# Fitting a helical minibinder to an SRPBCC family protein

The chemical problem at this site is a mixed surface. A helix presents aliphatic side chains and a proline beside a histidine and a threonine, while the nearby loops mix leucines with glutamates. A partner has to cover nonpolar groups without stranding polar ones away from water.

The target is an SRPBCC family protein from Lactobacillaceae, and the binder has 65 residues. All structures and outcomes here are predictions, with no binding measurements behind them.

Target sequence: MQYKLFSNIVSVNAELERVKEVLVHPQYLLEWVPEITTVNQEGAKFIIKRAEAALNQHETITLSTAGNHIRYQSTGGKLAYQIVFTITETAAGVSVLQEELYIPEKTNLQLPLKLLAPIAKHTFNVNLNNLASLIEKLPRLEN

Starting binder: DRPLTASDRELIRIVREEGREPLVEAVGGDRARARRLLREWIRAVAGNLNPEAVRELMAVADEIQ

Computed backbone of the complex, before any changes:
């Protein structure tokens, strides 16, 4: 059973397909999550290392997609979690990206949810804005 | 340093007003341990925080006695 820890939203001046393209390639994490030092793909798994002093210094991400939903499942770190990204195109060339983070009902962290949620929400929102900026800088696809 | 945003101030408020006593309870009433744990967590995420917000949060943690 999963517990929703937070939801974040960002507006992205990019088409839905561009936003999705970045998210389905977790190698881009190196570009928008500053504390990530390596992303190594091993089959369907993405092995992630973060700089020291991170909660999940090591973790494994697996990816799944369903329409305009992209799910990252994280295992192997101190906090297991799932992120569901939802992309909605609201105008030509403008998308809204929602980020929802879920954690297992039973978690062995020392920090209570009343502190974990706002701290995580804030720090993930910083990275989400970095993601929006990255997407907006990529060359547009031409037909 | 840039000024604190509304989001920064809300985080500081939540930690100060809502977060500290649940943390103390989580560590069995050990207020010194609660203080150390909160400071450790603030330090772990400091790179994603306004430096002034980090200082405010550290002061909030140090009020745990």
């Amino acid at each position: 059973m999963q517990y929703k820890l937070f939801s974040n939203i960002v507006s992205v001046n990019a088409e839905l397909e561009r936003v999705k393209e970045v998210l389905v390639h977790p190698q881009y994490l190196l570009e928008w999550v500053p504390e990530i030092t390596t992303v190594n793909q091993e089959g369907a798994k993405f092995i992630i290392k973060r700089a020291e002093a991170a909660l999940n210094q090591h973790e494994t991400i697996t990816l799944s997609t369903a329409g305009n939903h992209i799910r990252y499942q994280s295992t192997g770190g101190k906090l297991a979690y799932q992120i569901v990204f939802t992309i909605t195109e609201t105008a030509a060339g403008v998308s809204v990206l929602q980020e929802e983070l879920y954690i297992p009902e039973k978690t062995n962290l020392q920090l209570p949810l009343k502190l974990l949620a706002p701290i995580a929400k804030h720090t993930f929102n910083v990275n989400l804005n970095n993601l929006a900026s990255l997407i907006e800088k990529l060359p547009r696809l031409e037909n | 340093d840039r000024p604190l945003t509304a989001s920064d101030r809300e985080l500081i408020r939540i930690v100060r007003e809502e977060g500290r006593e649940p943390l103390v309870e989580a560590v069995g009433g050990d207020r010194a341990r609660a203080r150390r744990l909160l400071r450790e967590w603030i330090r772990a995420v400091a790179g994603n925080l306004n430096p002034e917000a980090v200082r405010e949060l550290m002061a909030v943690a140090d009020e745990i006695q």

Each step mutates the current lead, the best binder so far, and is ranked against it.

## Step 1: I14W

I14, on the binder's first helix, rests against target P118. With tryptophan there, predicted affinity falls. The variant has no reliable pose, so it is only an inference that the indole is too bulky.

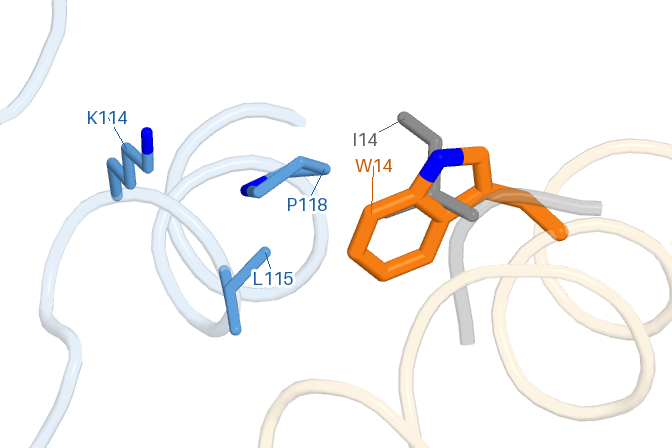
I14W near target K114, L115 and P118, with the old side chain gray, the new one orange and target residues blue. In every panel, a dashed line is a polar contact in that particular model; only those that persist from model to model count as bonds in the text.

## Step 2: R33H

R33, on the binder's second helix, only grazes target Q110. Histidine leaves the ranking about level and is not kept. It grazes Q110 too, apparently trading one marginal contact for another.

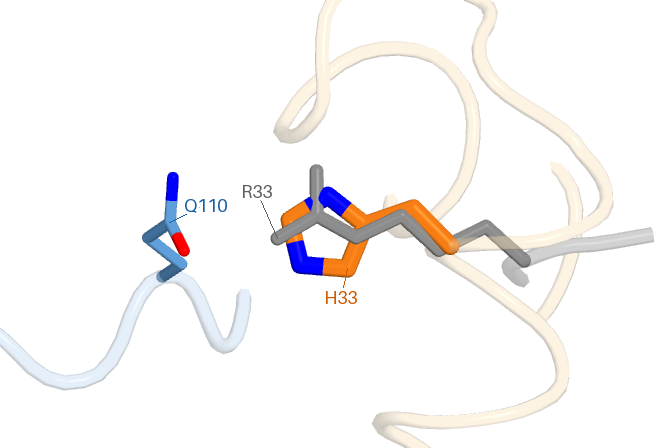
R33H beside target Q110.

## Step 3: V45L

Binder V45, on the second helix, lies against target I119 and T123. Leucine raises predicted affinity sharply and joins the current lead. It keeps I119, reaches target L55 and makes a backbone hydrogen bond to T123, although binder L37 loses its packing against target Q110. The longer side chain probably helps by bridging the target's helix and loop.

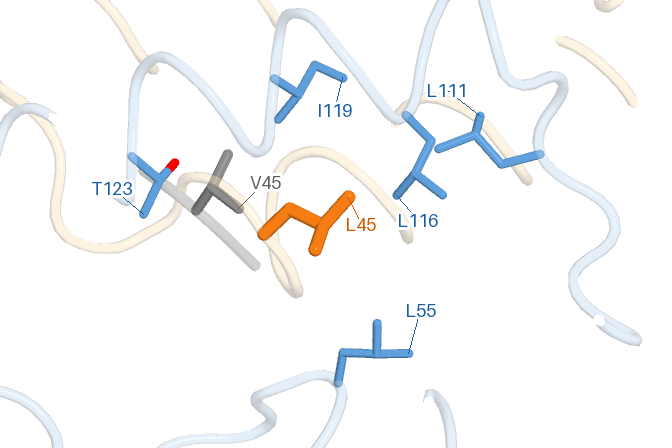
V45L among target L55, I119 and T123.

## Step 4: A26H

A26, on the binder's first helix, has no steady target contact. The histidine variant ranks lower. Its ring meets target Q110 and P112, but binder A44 leaves target L55, suggesting that the added contact unsettles the fit elsewhere in this design.

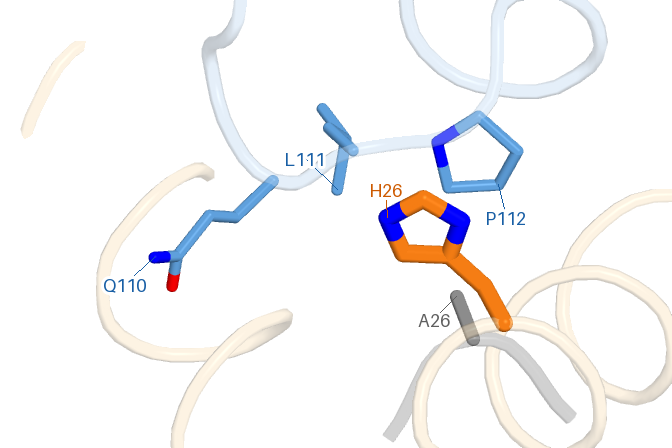
A26H beside target Q110, L111 and P112.

## Step 5: L45Y

Tyrosine replaces the binder leucine that spans target L55 and I119. Predicted affinity falls steeply, and no dependable pose emerges. A space that suits leucine is probably too tight for a rigid ring tipped with a hydroxyl.

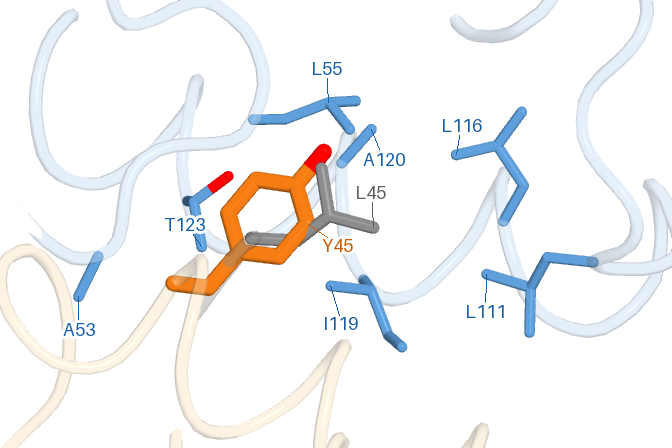
L45Y among target L55, L116, I119 and T123.

## Step 6: R33S

In the current lead, R33 now hydrogen-bonds to target Q110. Shortening it to serine lowers predicted affinity. S33 makes no lasting contact, presumably because it cannot reach the glutamine.

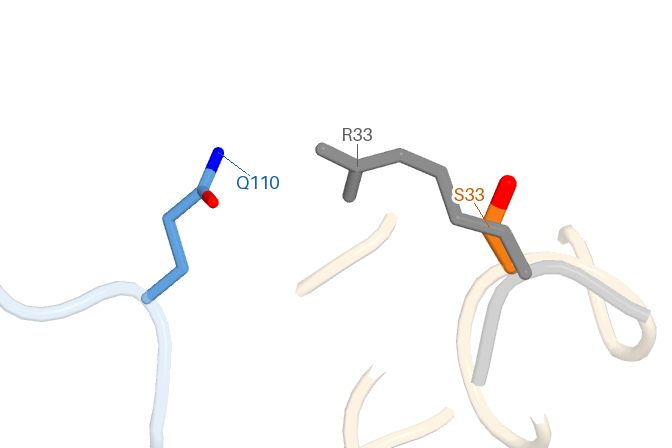
R33S with target Q110.

## Step 7: L37F and N48I

Binder L37, on the second helix, brushes target Q110, while N48, in a binder loop, hydrogen-bonds to target E35. The double mutant ranks far lower. F37 still only brushes Q110, I48 lies against target T123, and the bonds to E35 and from binder R33 to Q110 disappear. Those polar losses could explain the fall, but neither mutation is isolated.

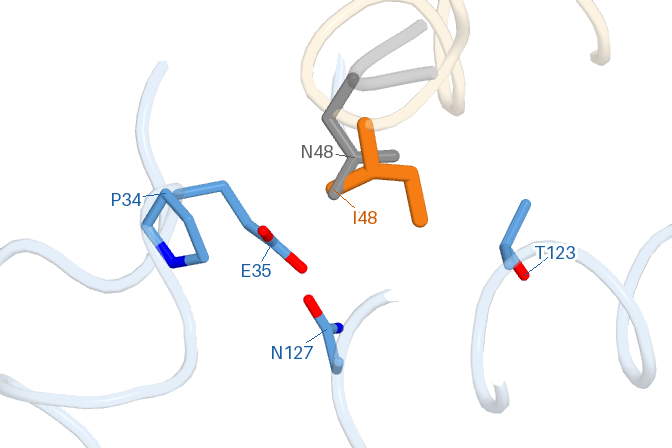
N48I near target E35 and T123.

## Step 8: S7E and L11A

On the binder's first helix, S7 hydrogen-bonds to target H122, and L11 nestles among target P118, I119 and H122. Mutating both brings a large fall in predicted affinity, with no convincing pose. Alanine probably leaves leucine's space unfilled, though the glutamate may contribute.

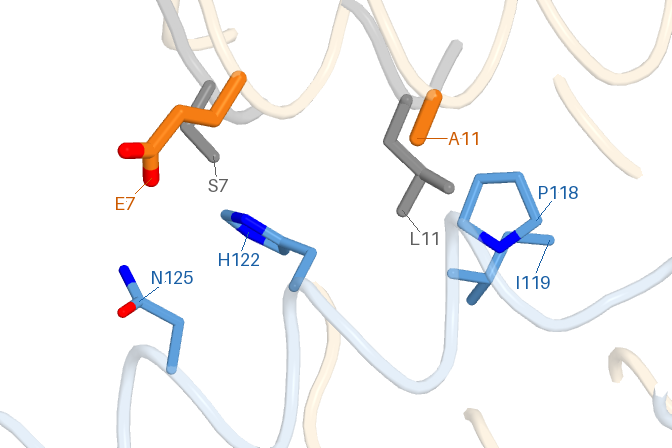
S7E and L11A near target P118, I119 and H122.

## Step 9: L11S and L23I

Binder L11 now changes together with L23, which covers target P112 and L115 from the same helix. This variant ranks much lower and cannot be placed reliably. Serine seems a poor substitute for leucine's nonpolar bulk, but its effect cannot be separated from the isoleucine's.

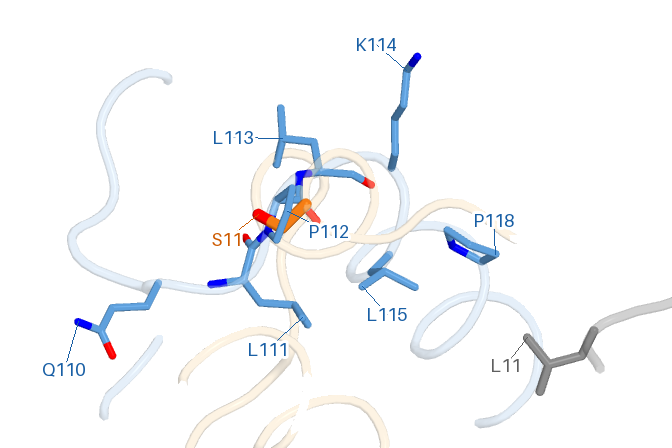
The L11S variant laid onto the earlier design's pose, with target Q110 through L115 and P118.

## Step 10: N48H

Histidine replaces the binder asparagine bonded to target E35, and predicted affinity falls a long way. Yet H48 keeps that bond and also presses against target E35 and T123. The contacts do not explain the loss, although the ring may be awkwardly large for this loop.

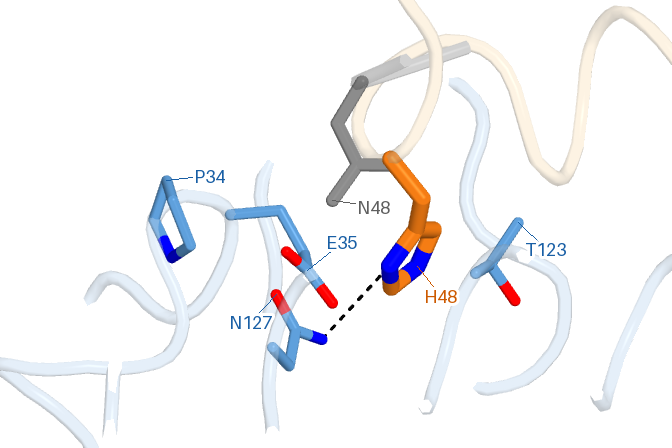
N48H near target E35 and T123.

## Step 11: W41I and A46Y

On the binder's second helix, W41 covers target L55, L109 and L111, while A46 skims target I119 and T123. Together the mutations rank far lower. I41 retains only L111, Y46 meets target H122 and T123, and binder L37 gains L111. Lost tryptophan coverage or crowding by tyrosine could be responsible.

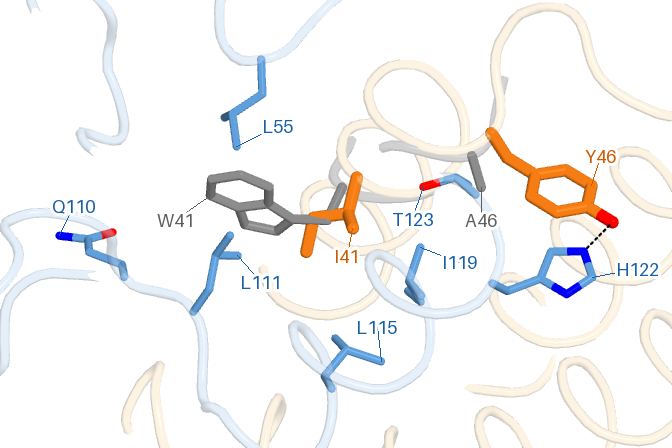
W41I and A46Y with target L55, L111, H122 and T123.

## Step 12: G19I

G19, in the binder's first helix, hardly reaches target L115. Isoleucine gives a large rise in predicted affinity and is carried forward. I19 settles onto target P118 and I119, while binder V15, P22 and L23 lose contacts with target L115, K114 and P112, respectively. Covering the nonpolar helix face apparently outweighs those losses, and replacing glycine may also steady the binder's helix.

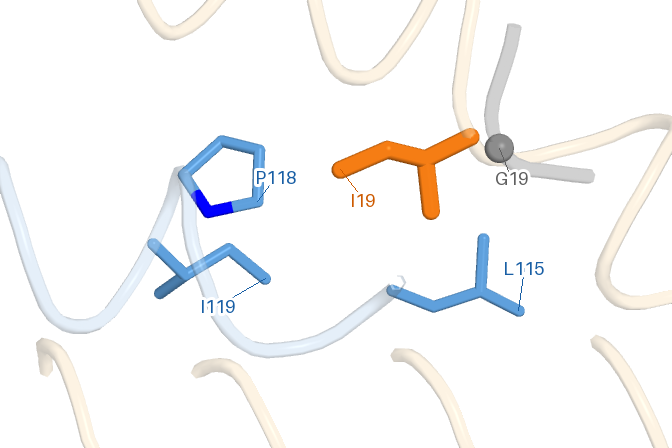
G19I near target L115, P118 and I119.

## Step 13: S7M and A46M

Binder S7 now only grazes target H122, as A46 does target I119 and T123. With methionine at both, predicted affinity falls heavily. M7 contacts H122, M46 reaches target A53, and binder L23 and W41 gain contacts. However, binder L45 loses its backbone bond to T123, and binder L49 leaves target V126, so the added bulk may displace the end of the second helix.

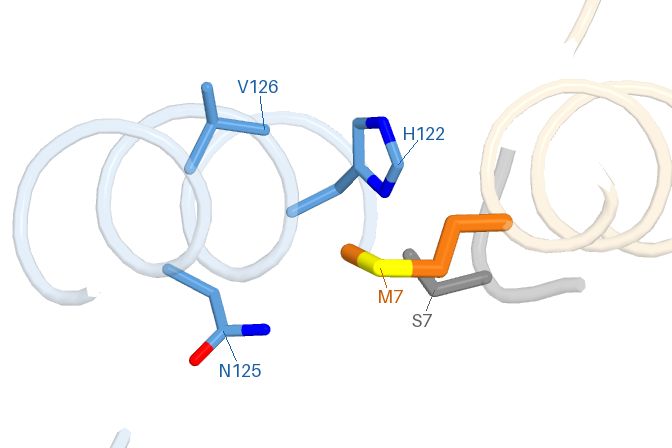
S7M near target H122, N125 and V126.

## Step 14: S7A

Alanine removes the hydroxyl from binder S7, at the edge of target H122. The ranking hardly moves, and serine stays. A7 makes the same glancing contact, suggesting that the hydroxyl contributes little here.

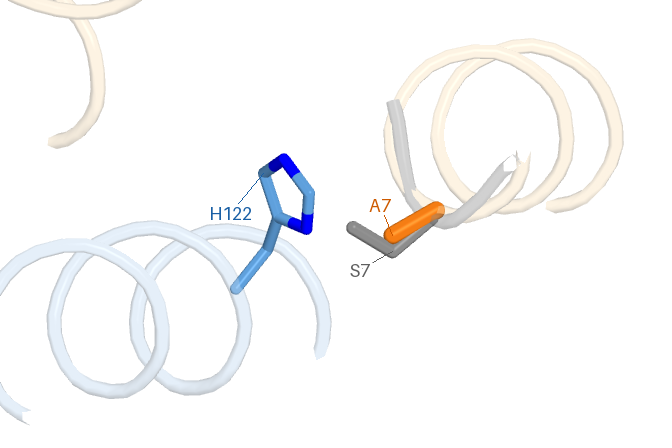
S7A beside target H122.

## Step 15: A26H and W41A

Binder A26 still lacks a steady partner, while W41 now leans on target L111 and L116. The pair ranks higher and enters the current lead. H26 sits against target P112, A41 keeps L116, binder E40 picks up L111, and binder N48 bonds to the backbone of target A53.

Removing the indole may let the binder settle in a way that accommodates histidine. Still, W41A is never tried alone, and I19 has arrived since A26H ranked lower, so neither mutation can take the credit.

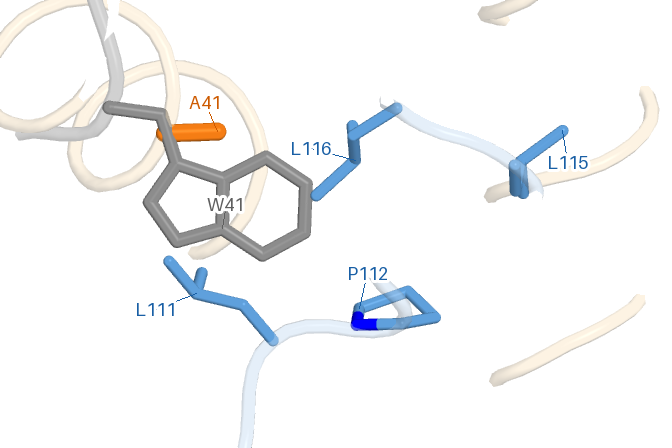
W41A among target L111, P112, L115 and L116.

## Step 16: A44V and N48S

Binder A44, on the second helix, touches target L55 and shares a backbone hydrogen bond with it, while binder N48 contacts target E35 and bonds to A53. Predicted affinity is essentially unchanged, and neither mutation is kept. V44 contacts target A54 and L55, and S48 bonds to E35, perhaps offsetting the lost bonds to the target's backbone.

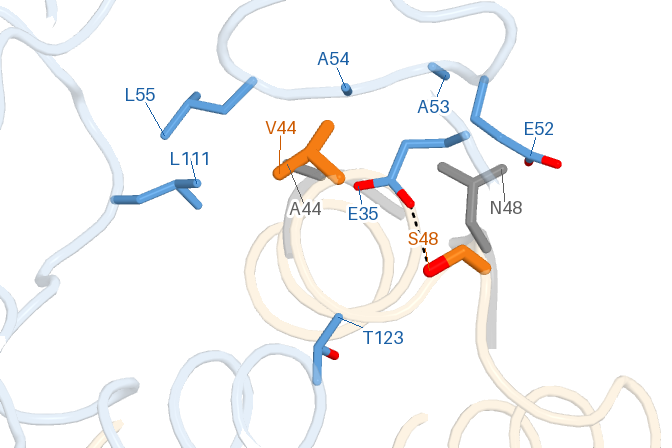
A44V and N48S near target E35, A53, A54 and L55.

## Step 17: I14K

Lysine replaces binder I14 against target P118. The variant ranks about the same, so isoleucine remains. K14 still contacts P118, though binder I19 loses target I119. Lysine's flexible methylene chain can plausibly cover the proline while its charge stays in water.

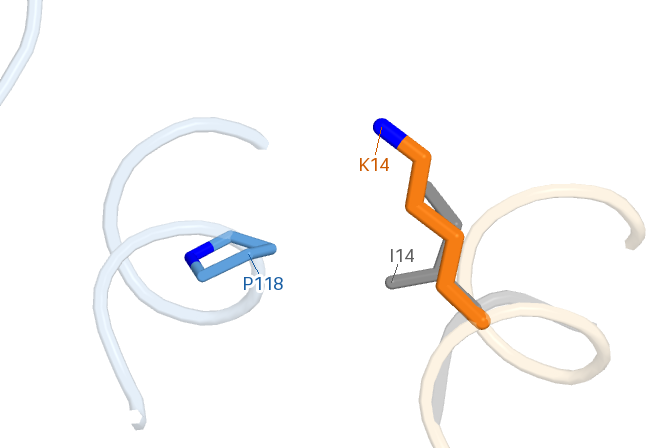
I14K beside target P118.

## Step 18: L11Q

Binder L11 now lies against target I119 and H122. Glutamine sends predicted affinity far lower. Q11 keeps H122 and bonds to the backbone of I119, and binder H26 gains target L115, but binder N48 and L49 lose their holds on target A53 and H122, respectively. A hydrogen bond probably cannot repay the cost of burying an amide in leucine's place.

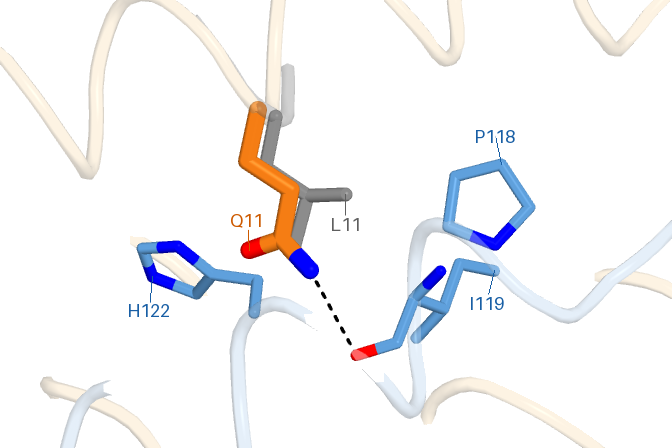
L11Q among target P118, I119 and H122.

## The design with G19I, A26H, W41A and V45L

The best design overall is the one from step 15. It ranks far higher than the start, and its interface is predicted with confidence.

Final binder: DRPLTASDRELIRIVREEIREPLVEHVGGDRARARRLLREAIRALAGNLNPEAVRELMAVADEIQ

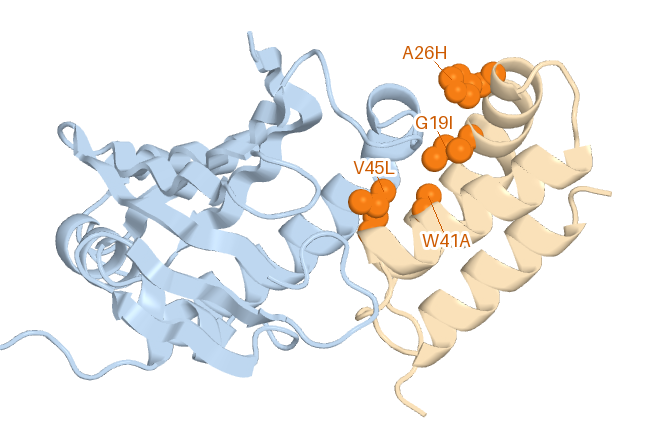
The final complex, with the target pale blue, the binder pale orange and side chains that differ from the start as orange spheres.

## What this target wants

The predictions favor aliphatic side chains against the target's helix: binder L11 on target I119 and H122, I19 on P118 and I119, and L45 on I119 with a backbone bond to T123. They disfavor glutamine at 11 and tyrosine at 45, and both pairs that shorten L11 rank far lower.

Against the target's loops, the favored binder combines H26 with a small A41, and uses A44 and N48 to hydrogen-bond to target backbone. Position 48 appears to suit a compact polar residue, and position 33 one with more reach than serine.

Binder position 7 tolerates alanine, and 14 accepts lysine but fares worse with tryptophan. Bulk at 46 is suspect, though tested only in pairs. Added contacts deserve caution whenever they disturb existing ones, since that exchange often lowers predicted affinity here.